Target, a Rieske domain-containing protein from Bacteria candidate phyla: MTAIRVPLADVAVGRPMLVEAEGARVVLVRVGDRVHALGDVCAHKGGPLSEGKLSGTRLACPWHGWMYDVRTGQCMFPGRGAAVASYAARMEGDDVLVELP

Starting binder, a 78-residue minibinder: QQYSPSELAQLYFNASAIIERMFKEQGNKKLAKLFKKFRKEFKKLAKLLKKADDKNDEKLRKKYTKQLEAAADEVAAN

Folding the sequences together gives this model.
């Protein structure tokens, strides 16, 4: 289990942030006082979720609008059944810790 | 998570509205117009499914559920 650490100050509330580490592309999303980490690559055509629009817990891919629940990585619309990875993430002091497999 | 057909139509309506706004902000007129069409269609289906539910009309519920699925498939094929 590999962990990555990102300064909390770099992760703005409501603004997706791309982190590239250990050969993985991960999008960090801060909603309220929780942080969520998903695979950045959209299950549809590979679009970058970190460049998408966040509304509440819903993150829409900027290419074709496939929308994911950031808490689970599940696609809510239109490709229900599709998913991206969901990683454990938490705030710890001045950092965000993300656990990669 | 299981959604009733009317709840799913409402979810698709809300999702289409968010996505339409995203494409407007990007300046992508083509996709914004496409998602405006989808938003209107899902709003209509949400109303029809609510009406079918209020009447407990299983035949209409099944009809509009099939239309909802077809519309979602059209979005996914995009």
């Amino acid at each position: 289990m590999t962990a990555i650490r990102v300064p909390l100050a770099d992760v703005a509330v409501g603004r997706p942030m791309l982190v590239e580490a250990e050969g993985a592309r991960v999008v960090l999303v801060r909603v309220g006082d929780r942080v969520h980490a998903l695979g950045d690559v959209c299950a549809h055509k590979g679009g970058p979720l970190s460049e998408g629009k966040l509304s509440g817990t819903r993150l829409a891919c900027p290419w074709h609008g496939w929308m994911y629940d950031v808490r689970t990585g599940q696609c809510m619309f239109p490709g229900r059944g599709a998913a991206v990875a969901s990683y454990a993430a938490r705030m710890e002091g001045d950092d965000v810790l993300v656990e990669l497999p | 998570q299981q959604y009733s057909p009317s709840e799913l139509a409402q979810l698709y309506f809300n999702a289409s509205a968010i996505i339409e706004r995203m494409f407007k902000e990007q300046g992508n007129k083509k996709l914004a117009k496409l998602f405006k069409k989808f938003r209107k269609e899902f709003k209509k289906l949400a109303k029809l499914l609510k009406k079918a539910d209020d009447k407990n009309d299983e035949k209409l519920r099944k009809k509009y559920t099939k239309q909802l699925e077809a519309a979602a498939d059209e979005v996914a094929a995009n």

The site on the target combines strand residues, including K53, A60, G65, M67 and F77, with loop residues such as H44, K45, P62 to H64, P78 and R80. The binder meets it mainly through helix 1, with further contacts from helices 2 and 3. All structures and outcomes here are computed predictions about the interface, not measurements. Each candidate is made from and compared with the reference, the best design so far, beginning with the starting binder.

Q: The binder's M22, in helix 1, lies against target K53, A60, C61 and P62, while L31, in helix 2, grazes target W63. What do M22Q and L31M do together?

A: The candidate comes out far behind in the prediction, with no reliable placement on the target. A polar amide may suit methionine's largely nonpolar surroundings poorly, but the effects of the two mutations cannot be separated.

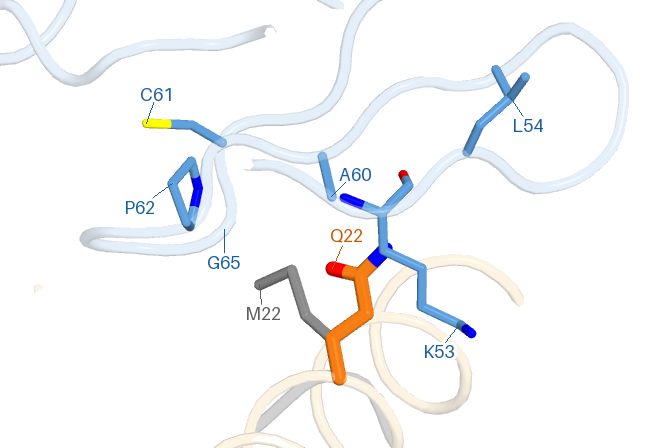
M22Q overlaid on the reference pose near target K53, A60, C61 and P62, with the old side chain gray, the new one orange and target residues blue. In every panel, a dashed line is a polar contact in that particular model; the text goes by what most predictions agree on, which may be fewer bonds.

Q: Y12, in binder helix 1, rests on target F77 and R80. How does Y12M fare?

A: The modelled interface deteriorates. Methionine still reaches F77 but loses R80, suggesting that a flat aromatic ring covers this surface better than a flexible chain.

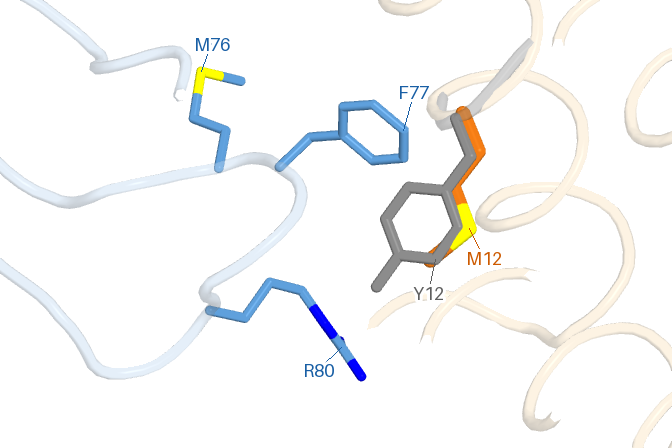
Y12M beside target M76, F77 and R80.

Q: I19, also in helix 1, contacts target G65, M67 and F77. What follows from I19E?

A: Predicted binding is far weaker, and no dependable pose emerges. Burying a carboxylate against this nonpolar patch would probably strip away its water without offering a compensating partner.

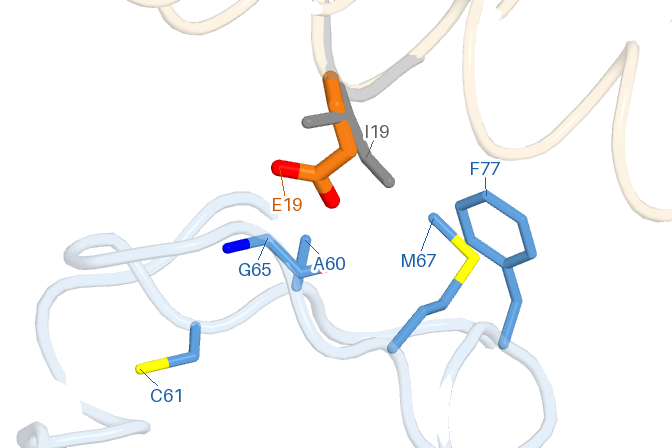
I19E overlaid on the reference pose near target G65, M67 and F77.

Q: The neighbouring binder residue, I18, sits against target K53, S55 and M67. What is the effect of I18Q?

A: This candidate falls far behind in the prediction, and its position is uncertain. Isoleucine likely fits against M67 and the hydrocarbon stem of K53 in a way that polar glutamine cannot.

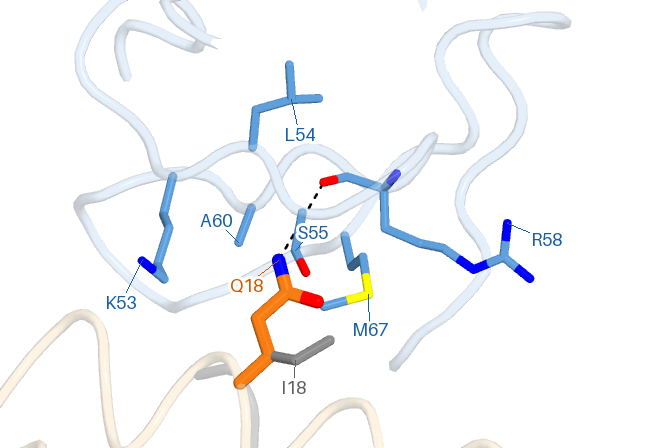
I18Q among target K53, S55 and M67.

Q: S16, in binder helix 1, only brushes target F77. What happens with S16Y?

A: The modelled interface deteriorates sharply. With no trustworthy pose, contacts cannot explain why, though there may be too little room for a large ring in place of serine.

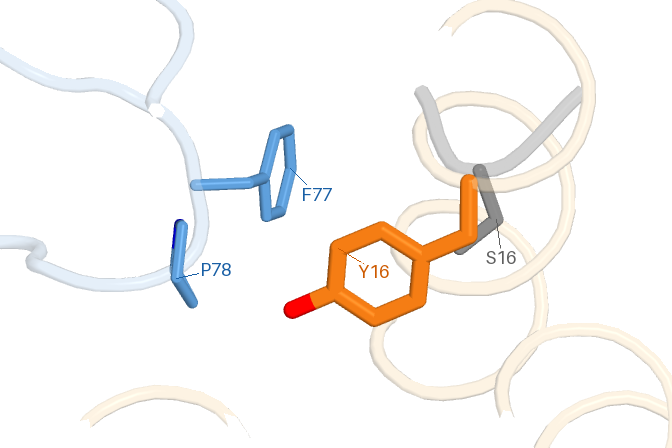
S16Y near target F77 and P78.

Q: The binder's M22 spans target K53, A60, C61 and P62. How does M22F compare with the reference?

A: It is predicted to bind much more weakly. Phenylalanine touches target G52, K53 and P62 but leaves A60 and C61. Binder F23 gains target P62 and binder F35 gains target F77, while target K53 loses its packing with I18, its salt bridge with E25 and its proximity to R21. The rigid ring apparently disturbs the local fit, so being hydrophobic is not enough.

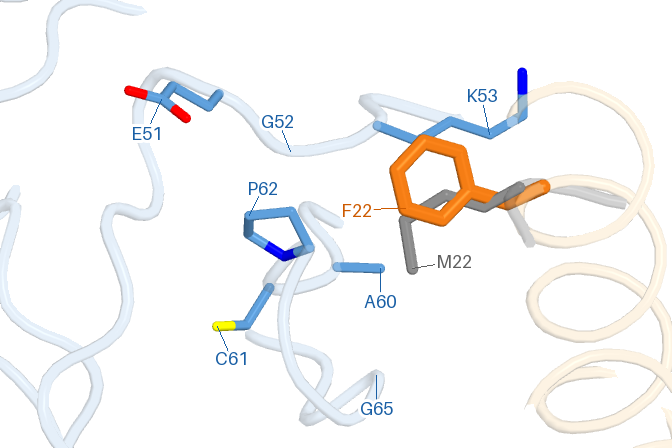
M22F with target G52, K53, A60, C61 and P62.

Q: F42, in binder helix 2, leans on target F77. What does F42W change?

A: The prediction is about level, so F42 stays. Tryptophan keeps the contact with F77, which gains binder F35 as a neighbour and loses binder V75. These shifts may offset each other.

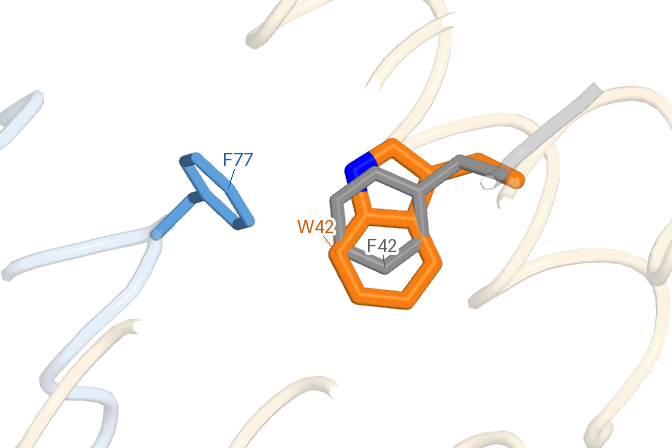
F42W next to target F77.

Q: M22E puts an acid where the binder's methionine meets target K53, A60, C61 and P62. What results?

A: The candidate lands far behind in the prediction and has no convincing pose. Any attraction to K53 is presumably too small to repay the loss of methionine's flexible, nonpolar packing.

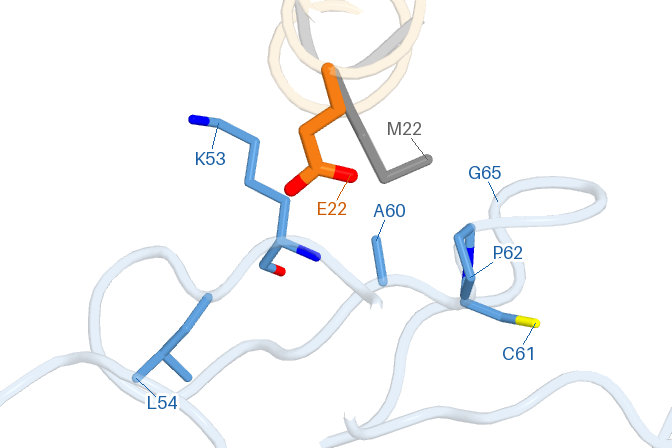
M22E overlaid on the reference pose near target K53, A60, C61 and P62.

Q: E25, in binder helix 1, forms a salt bridge with target K53. How does E25Y do?

A: Much weaker binding is predicted, and the binder cannot be placed with confidence. Tyrosine has no negative charge to pair with lysine, a loss that may matter all the more because the binder's positive R21 lies near K53.

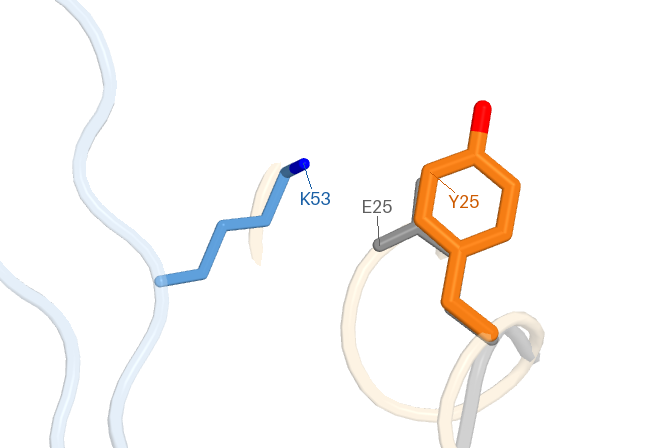
E25Y overlaid on the reference pose beside target K53.

Q: A76, in binder helix 3, sits against target P78. What comes of A76G?

A: The modelled interface holds steady, and A76 is retained. Glycine only skims target H44 and P78, so the alanine methyl group seems to contribute little.

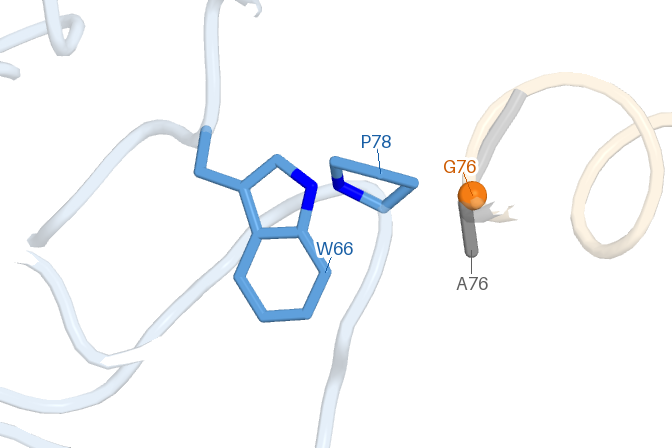
A76G near target W66 and P78.

Q: Y3, in the binder's opening loop, makes glancing contact with target R80. Does Y3I alter the prediction?

A: Hardly at all, and the reference stands. Isoleucine has no lasting contact with the target, which fits a position on the fringe of the site.

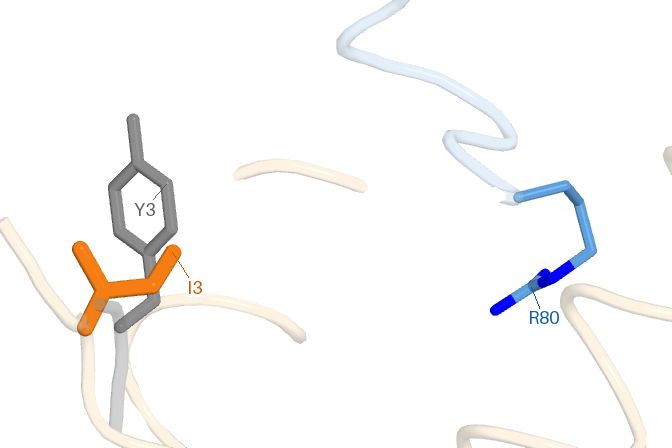
Y3I with target R80.

Q: Y12F removes the hydroxyl from the binder ring that rests on target F77 and R80. Where does this candidate land?

A: It comes out ahead in the prediction and becomes the reference. Phenylalanine keeps both contacts, consistent with the ring doing the packing. The contacts themselves do not explain the gain.

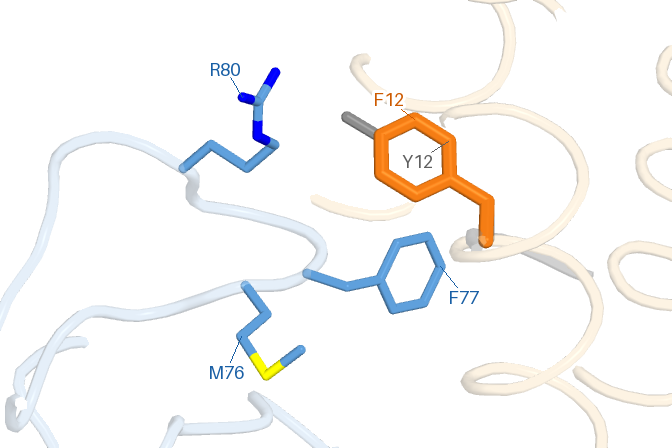
Y12F beside target M76, F77 and R80.

Q: With F12 in place, I19Q substitutes a neutral amide for the isoleucine touching target G65, M67 and F77. What happens?

A: The modelled interface deteriorates severely, leaving no credible pose. Since glutamine fares as poorly as glutamate, the trouble probably goes beyond charge to polarity or side-chain length.

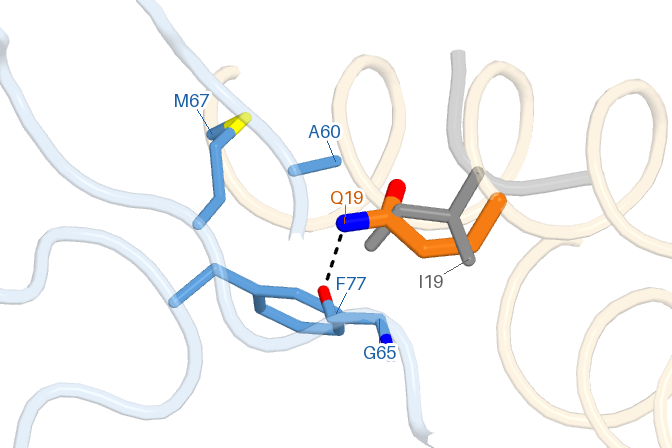
I19Q facing target A60, G65, M67 and F77.

Q: I19V shortens that same binder side chain by one carbon where it meets target G65, M67 and F77. How does it compare?

A: The candidate is predicted to bind more tightly, and the reference now carries both F12 and V19. Valine contacts G65 and F77 but no longer M67. A smaller branched, nonpolar group may let the helix settle more comfortably.

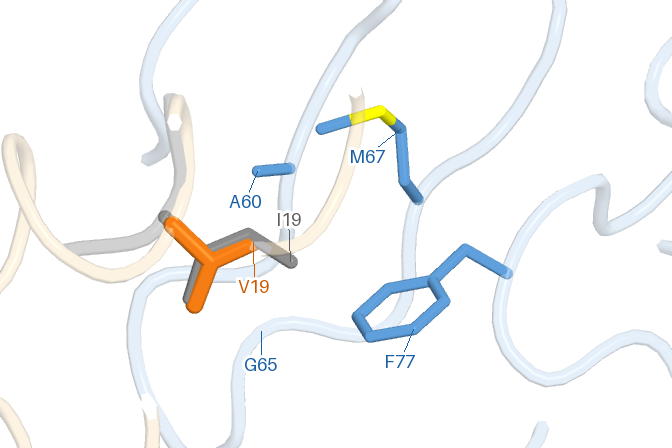
I19V facing target A60, G65, M67 and F77.

Q: At the binder's two ends, Q1 has no persistent target contact, and N78 lightly touches target H44, K45 and H64. What do Q1S and N78L do together?

A: The modelled interface improves, and both mutations enter the reference. S1 remains without a stable contact, whereas L78 lies against H64 and forms backbone hydrogen bonds to H44 and K45. Leucine may help anchor the end of the chain, although neither mutation is tested alone, so the credit cannot be assigned.

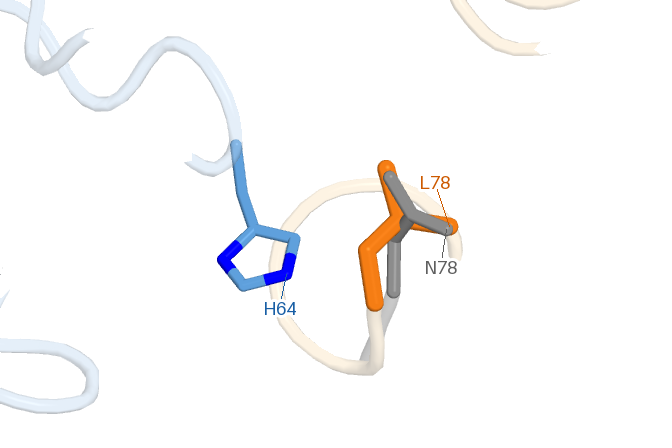
N78L next to target H64.

Q: In this reference, binder V19 rests on target G65. What is the effect of V19K?

A: The prediction puts it far behind, without a well-defined pose, and V19 stays. Like glutamate and glutamine, lysine is probably too long and too polar for this spot.

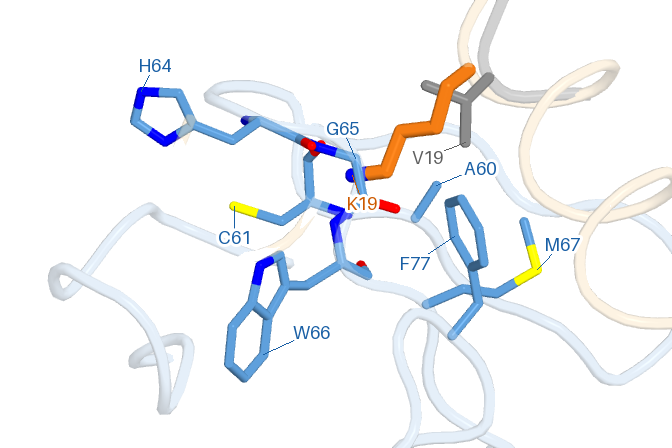
V19K overlaid on the reference pose near target G65, M67 and F77.

Q: The binder's F12 now lies against target F77 and P78. What happens when F12Y restores the hydroxyl?

A: Predicted binding is essentially unchanged, so F12 remains. Tyrosine keeps both contacts and adds a hydrogen bond to the backbone of P78, while binder V19 regains target F77. The bond may offset the cost of taking the hydroxyl out of water, and phenylalanine's earlier advantage appears to depend on the surrounding design.

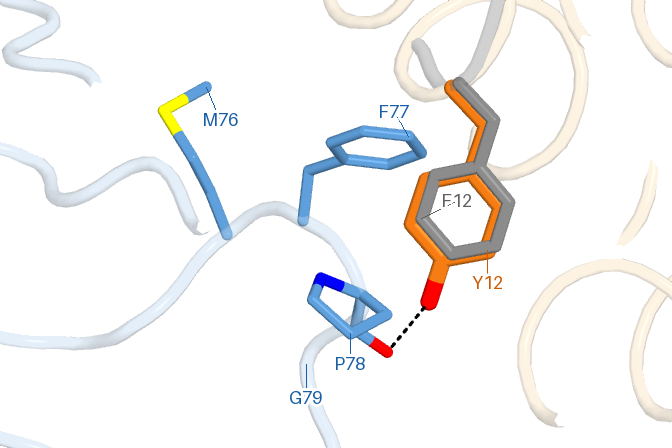
F12Y beside target M76, F77, P78 and G79.

The best design overall carries Q1S, Y12F, I19V and N78L. It comes out far ahead of the starting binder in the prediction, with a confidently modelled interface.

Its sequence: SQYSPSELAQLFFNASAIVERMFKEQGNKKLAKLFKKFRKEFKKLAKLLKKADDKNDEKLRKKYTKQLEAAADEVAAL

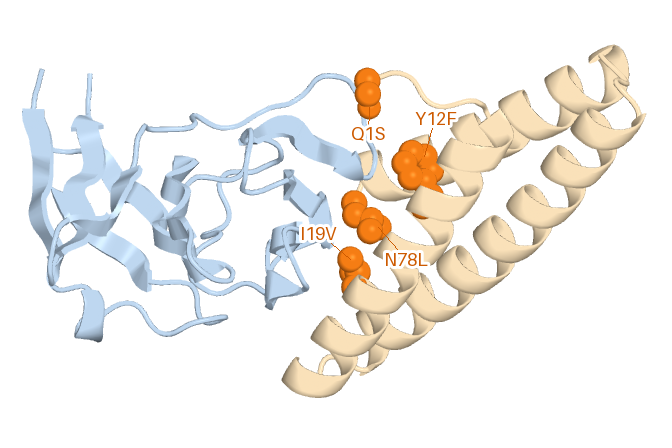
The whole final complex, with the target pale blue, the binder pale orange and side chains that differ from the start as orange spheres.

Against this target, the predictions favor a closely fitted nonpolar face on binder helix 1. Position 19 does best with a compact hydrophobic residue over target G65, valine ahead of isoleucine. Position 18 favors isoleucine against target K53, S55 and M67, and position 22 favors flexible methionine reaching target A60, C61 and P62. Position 12 calls for an aromatic ring on target F77, with phenylalanine and tyrosine about equal in the final setting. Beside this face, the predictions favor glutamate at 25, paired with target K53.

Outside helix 1, either phenylalanine or tryptophan serves at binder position 42, and leucine at 78 against target H64 is favored in combination with S1. Positions 3 and 76 tolerate the mutations tried. The changes to avoid, according to the predictions, are polar or charged side chains at 18, 19 and 22, bulky rings at 16 and 22, and loss of the ring at 12 or the acid at 25.